# Reading a nanobody's interface with a glutaredoxin domain

Our target is a glutaredoxin domain-containing protein from Bacillaceae: MEQLTLYTITSCIECGKIKSYLNKKEIPFEEINLFEQPNKQQELLNYTGDSIVPTIIHMGKVLEIGDL

Our starting binder is a nanobody: QVQLQESGGGLVQPGGSLRLSCAASGLTSGTYIMGWFRQAPGKEREFVAMISWNGGSTDYADSVKGRFTISRDNGKNTVYLQMDSLKPEDTAVYYCAAVSLSRYSPTRILLDFSWGQGTQVTVSS

Predicted structure:
Amino acid sequence: MEQLTLYTITSCIECGKIKSYLNKKEIPFEEINLFEQPNKQQELLNYTGDSIVPTIIHMGKVLEIGDL
Amino acid sequence: QVQLQESGGGLVQPGGSLRLSCAASGLTSGTYIMGWFRQAPGKEREFVAMISWNGGSTDYADSVKGRFTISRDNGKNTVYLQMDSLKPEDTAVYYCAAVSLSRYSPTRILLDFSWGQGTQVTVSS
């Protein structure tokens, strides 16, 4: 089962809220911080057409928090 | 259009210090995060340090914590990176970045990265 991927940046309040939610629900995820790995921005552009954070990807699809 | 110009690079001996500057122009109203990244030959560009636009929040890569300090000049569009206790491993082209943060929705932020041309830092005996 493929793990969720969460795209974030440092010092992002909404990103922090999503991380807290996933941790409280004990949903495992990989975090990609776009400040730490700016080359990963291209992956996000491929999924959504824009560099938008926080963004949750699972099985190649963008998820909303309500899908969890 | 955001434009970033780095300066202050050079050749320095191990244990030495350099101070990089990044002058930004073309910033629009809004929220920006300023940062420094570096790229050694044959490696990916990696994060070094960031500072929020208001200067209240900073973060550093583990490899530079305690040795590098990012700061900004209040009222000026200039960000600095003070690099102390330099090691040969710090040799790289250092890039300034500005990341504009705009509201995409109540819960999502649109990012736009702007990069400088880079300044070479070489640490060698």

We number residues sequentially along each chain, without an antibody numbering scheme. Every structure and outcome here comes from computation, and none has been checked at the bench.

Let's begin with the site. Target F35 is surrounded by binder I33, F37, F47, M50, V99 and F113, and nearby target P38 meets binder F37 and W115. The binder's CDR3 loop runs along the target's strand from S51 to V53, pairing with it backbone to backbone. Beside these regions lie the target loop from I9 to C12 and the acidic target residues E14 and D50.

We compare each variant with the reference, meaning the best design so far, which at first is the starting nanobody.

## CDR3 along the target strand

We start with T to L at position 107, which is predicted to be tolerated, with no real change. Either side chain only grazes target E14, V53 and P54, so the extra hydrophobic bulk seems to find little use. Elsewhere, binder R103 and I109 pick up contacts with target E14, while binder L101 loses its packing on target I9. We keep T107.

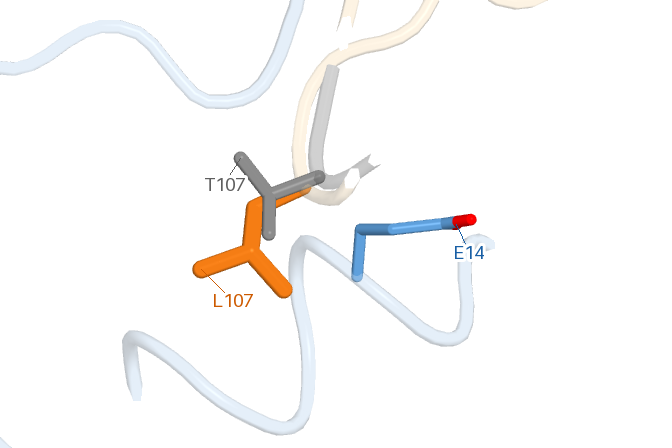
T to L at position 107 near target E14, with the old side chain gray, the new one orange and target residues blue, as in all the close-ups. Each close-up shows one of several predicted models, with close polar atoms joined by dashes; the text goes by what most predictions agree on, which may be fewer bonds.

Now take I to V at position 109 together with L to Q at position 111. The pair is predicted to be severely damaging. In the reference, the backbones of binder 109 and 111 hydrogen-bond to target V53 and S51, respectively, and L111 packs against target I9, S51 and V53. The variant cannot be placed reliably on the target, so we have no new contacts to read. A polar amide in L111's greasy surroundings is a plausible cause, but we cannot separate the replacements. Neither stays.

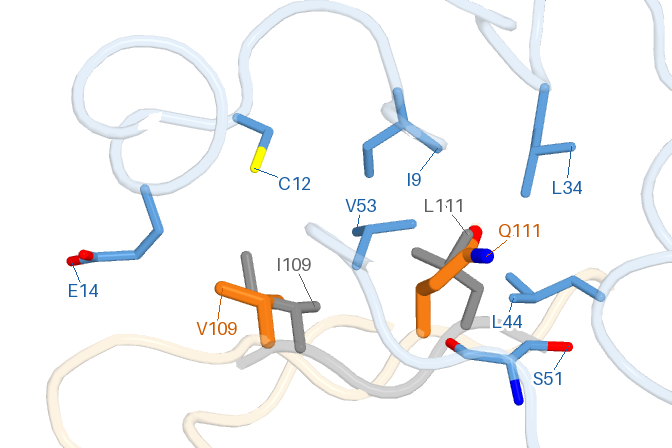
I to V at position 109 and L to Q at position 111, with target I9, C12, E14, L34, S51 and V53.

For R to A at position 108, the prediction is advantageous. Binder R108 lies against target I52 and forms a salt bridge with target E64. Alanine gives up both and only brushes target V53 and P54, while binder V99 gains packing on target I9. The contacts don't fully explain this. Perhaps holding a long, flexible arginine in place costs more than its salt bridge returns. A108 enters the reference.

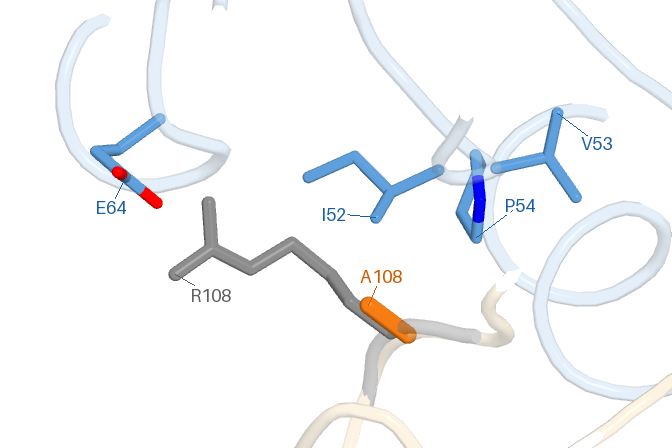
R to A at position 108, with target I52, V53, P54 and E64.

Next come I to Y at position 109 and L to R at position 110, a combination predicted to be advantageous. Binder Y109 keeps the backbone bond to target V53 and adds packing on target C12 and E14. Where binder L110 simply rested on target D50, arginine offers that acid a salt bridge and also packs on target I52. Binder R103 gains a salt bridge to target E14, and binder F113 loses its packing on target F35. Both new side chains look well matched, though this variant alone cannot divide the credit. We carry both forward.

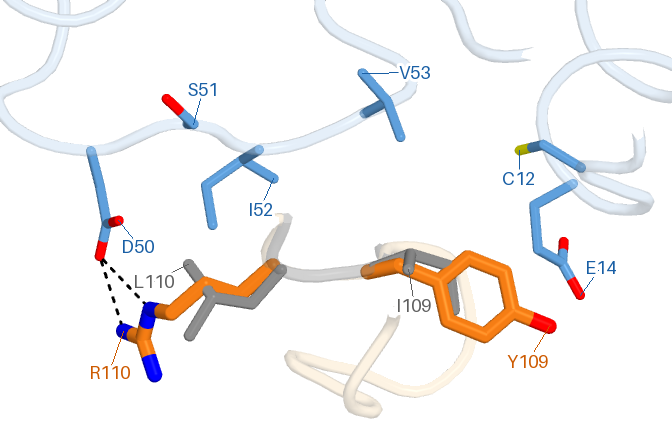
I to Y at position 109 and L to R at position 110, with target C12, E14, D50, S51, I52 and V53.

L to I at position 101 is predicted to be strongly damaging. Both isomers make only glancing contact with target I9. Binder I33 loses its packing on that residue, while binder F113 regains target F35. These shifts hardly account for so large an effect. Isoleucine branches next to the backbone, which may disturb the shape of CDR3. L101 remains.

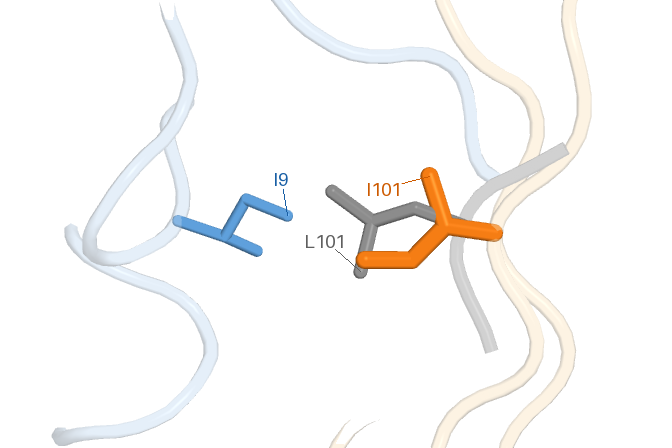
L to I at position 101, beside target I9.

Combining A to G at position 108 with L to P at position 111 is also predicted to be very damaging. Binder 108 stays at the margin of the interface. Binder P111 still packs on target I9 and V53, but loses target L34 and the backbone bond to target S51, since proline has no amide hydrogen to donate. Binder V99 slips off target I9, and the R103 salt bridge to target E14 disappears. Weaker strand pairing is a likely contributor, although glycine may also loosen the loop. The reference stands.

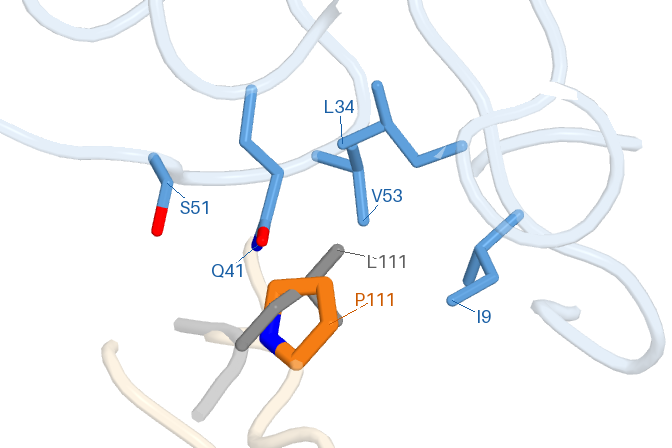
L to P at position 111, with target I9, L34, Q41, S51 and V53.

What about Y to I at position 109, restoring the starting residue? It is predicted to be heavily damaging. The backbone bond to target V53 survives, but this position no longer packs on target C12 and E14. Binder T107 picks up E14, while binder I33 and V99 lose target I9 and binder M50 loses target T10. This isolates the tyrosine's value in the present background, and suggests that its ring helps seat the wider interface. We keep Y109.

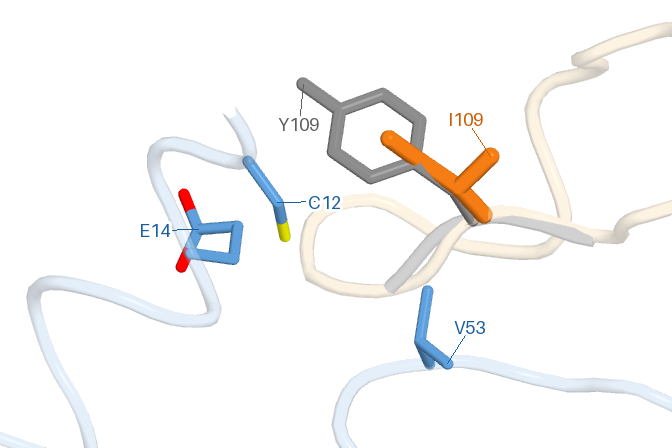
Y to I at position 109, with target C12, E14 and V53.

The variant with T to E at position 107 and A to G at position 108 is predicted to be damaging. Both positions touch the target only lightly, before and after, so the contacts say little. The new glutamate sits near target E14, where like charges could repel, and glycine adds flexibility. Either might be responsible, and we take neither.

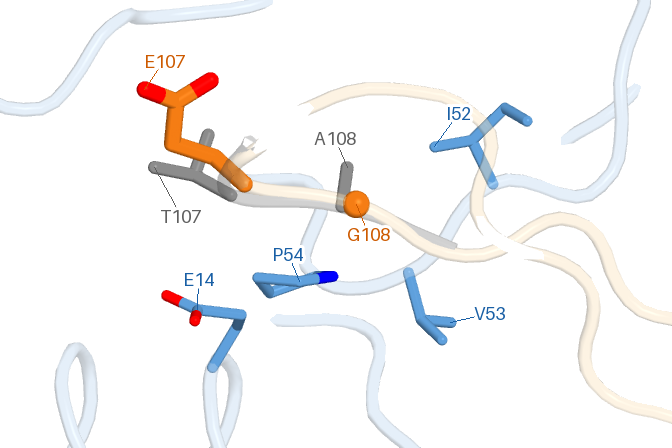
T to E at position 107 and A to G at position 108, with target E14, I52, V53 and P54.

With R to I at position 110, the predicted effect is damaging. The salt bridge to target D50 goes, as does close packing on target D50 and I52, leaving isoleucine just skimming them and S51. We can infer that this spot suits a long, positive side chain better than a short, branched hydrophobe. R110 stays.

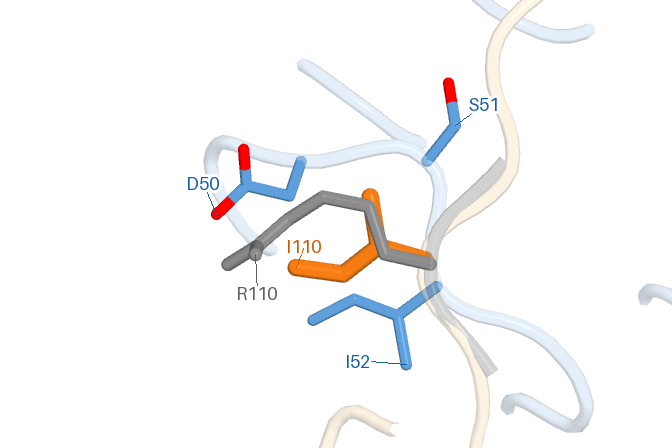
R to I at position 110, with target D50, S51 and I52.

Y to R at position 109, paired with L to G at position 111, is predicted to be severely damaging. No dependable bound arrangement emerges. Arginine might seem a partner for target E14, but the variant gives up both the ring that lay on target C12 and E14 and the leucine that packed among target I9, L34 and V53. We cannot apportion the loss, and the reference is unchanged.

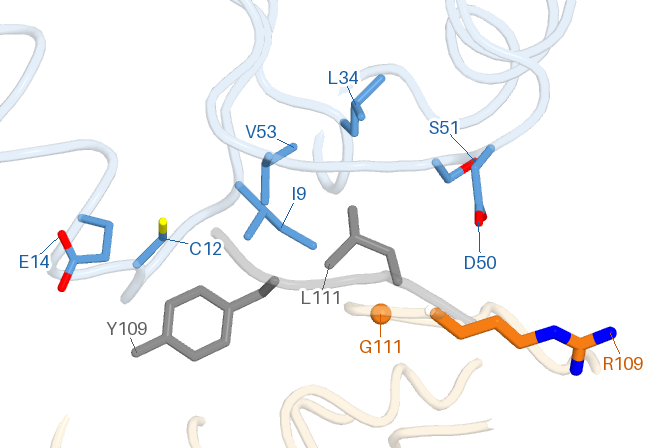
Y to R at position 109 and L to G at position 111, laid onto the reference's pose, with target I9, C12, E14, L34, D50, S51 and V53.

## Around target I9, F35 and their neighbors

Consider P to Y at position 106 with F to I at position 113. Together they are predicted to be highly damaging. Binder 106 only grazes target E14 with either residue. Binder F113 packs on target L34, P38 and Q41, whereas isoleucine scarcely reaches L34 and Q41. Binder I33 also loses target I9, and binder F47 loses target E36. Losing the aromatic ring may leave a gap, and losing proline may relax the loop. We discard both replacements.

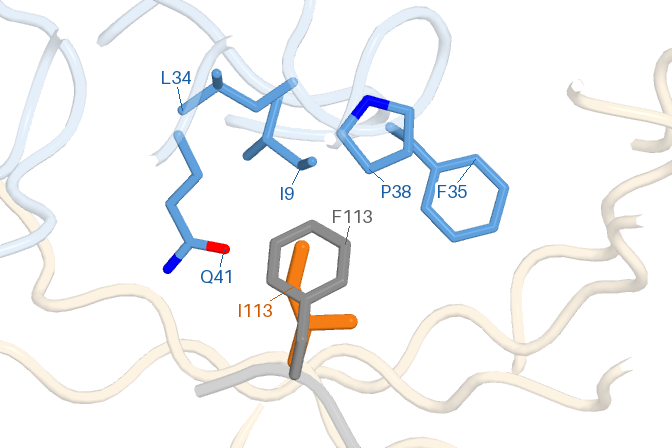
F to I at position 113, with target I9, L34, F35, P38 and Q41.

Our next variant joins I to V at position 33 with L to P at position 111, and the prediction is damaging. The smaller binder V33 holds on to target F35 but trades target I9 for T10. Binder P111 again lacks the bond to target S51 and the packing on target L34, and neighboring R110 loses its packing on target D50 and I52. Both proline variants thus share a local defect, though neither tests proline alone. I33 and L111 remain.

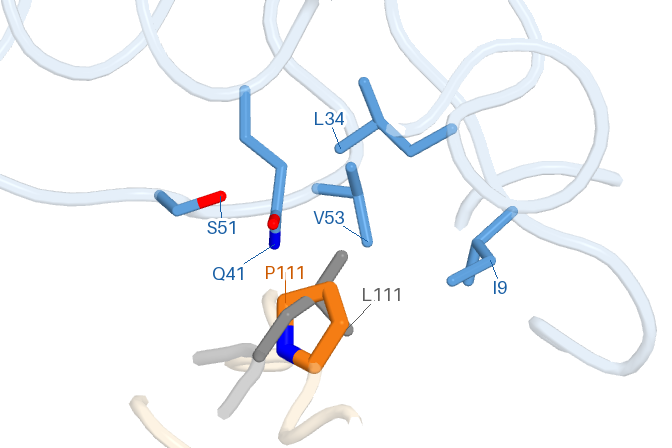
L to P at position 111, shown among target I9, L34, Q41, S51 and V53.

In CDR2, S to A at position 57 is predicted to be tolerated and essentially neutral. Binder S57 hydrogen-bonds to target S11 in the starting design, but in the current reference it is only faintly in touch. Alanine makes no consistent contact, so the hydroxyl appears dispensable here. With nothing gained, we retain serine.

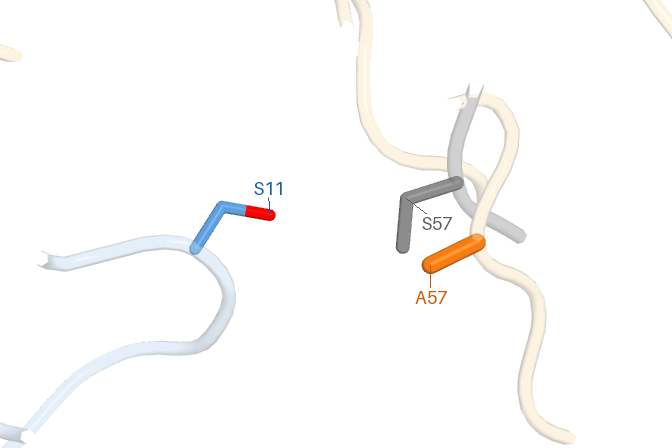
S to A at position 57, near target S11.

F to L at position 113, on its own, is predicted to be damaging. The ring's packing on target L34, P38 and Q41 dwindles to light contact with P38 and Q41. Binder L111 gains packing on target S51, but binder I33 loses target I9, just as in the I113 variant. Hydrophobicity alone seems insufficient, and the site probably needs phenylalanine's reach and flat face. We keep F113.

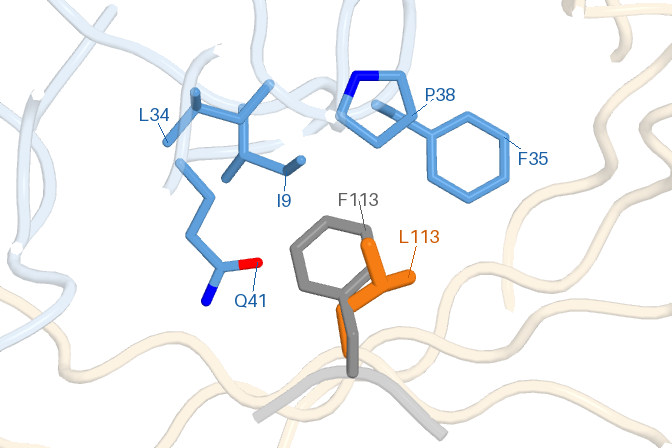
F to L at position 113, with target I9, L34, F35, P38 and Q41.

For V to K at position 99, the predicted outcome is strongly damaging. Binder K99 still packs on target I9 and F35 and even adds a hydrogen bond to target Q41, while binder F113 loses its packing on Q41. The likely trouble is a charge confined in hydrophobic surroundings, where bonding to a neutral amide poorly compensates for lost water. V99 stays.

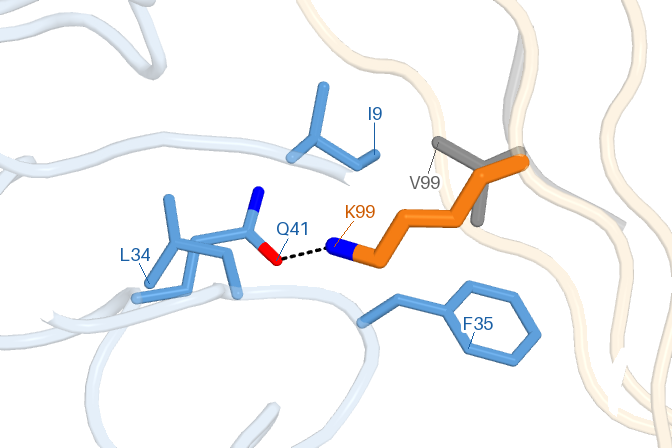
V to K at position 99, with target I9, L34, F35 and Q41.

S to I at position 52 of the binder is predicted to be advantageous. The serine just brushes target S11, and isoleucine just brushes target T10 and S11. The notable change is in CDR1, where binder Y32 now hydrogen-bonds to the backbone of target T10, S11 and C12. Meanwhile, binder R103 loses its salt bridge to target E14. The benefit may be indirect, with the larger side chain helping to position Y32. This variant becomes the reference.

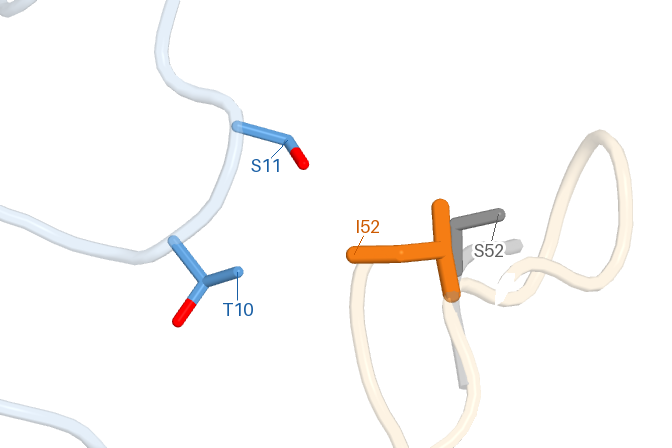
S to I at binder position 52, with target T10 and S11.

## What this target wants

The best design overall is this one: QVQLQESGGGLVQPGGSLRLSCAASGLTSGTYIMGWFRQAPGKEREFVAMIIWNGGSTDYADSVKGRFTISRDNGKNTVYLQMDSLKPEDTAVYYCAAVSLSRYSPTAYRLDFSWGQGTQVTVSS

It carries S to I at position 52, R to A at position 108, I to Y at position 109 and L to R at position 110. It is predicted to be far better than the start, with a confidently modelled interface.

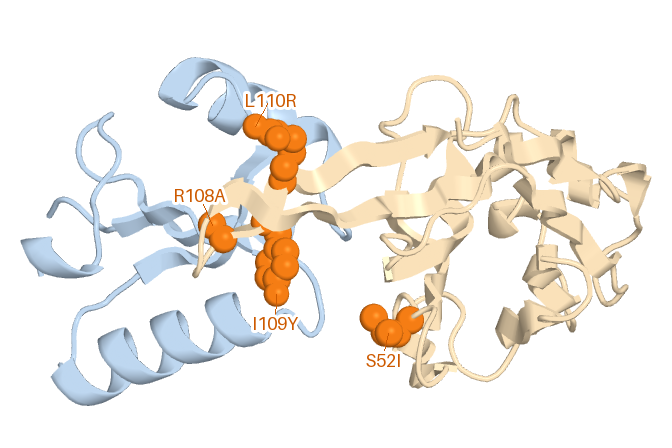
The final complex, with the target pale blue, the binder pale orange and the side chains that differ from the start as orange spheres.

The predictions favor a hydrophobic cradle for target I9, F35 and P38, built from binder I33, F37, F47, M50, V99, F113 and W115. Within it, the variants point to an uncharged residue at 99 and an aromatic ring at 113.

Along the target strand, they favor backbone pairing through binder 109 and 111, with leucine at 111 to fill the space among target I9, L34 and V53. Arginine at 110 complements target D50, and alanine is preferred to arginine at 108. Tyrosine is preferred to isoleucine at 109, although its packing on target C12 and E14 is no longer evident in the final model. At the target loop from T10 to C12, the favored arrangement has binder Y32 bonding to the backbone, with isoleucine at binder position 52.

The predictions argue against lysine at 99, smaller aliphatic side chains at 113 and isoleucine at 101. Proline, glycine and glutamine at 111 also look unwise, though each appears only alongside another replacement. And they caution us against prizing a salt bridge or hydrogen bond for its own sake, since a design can lose one and improve, or gain one and fare much worse.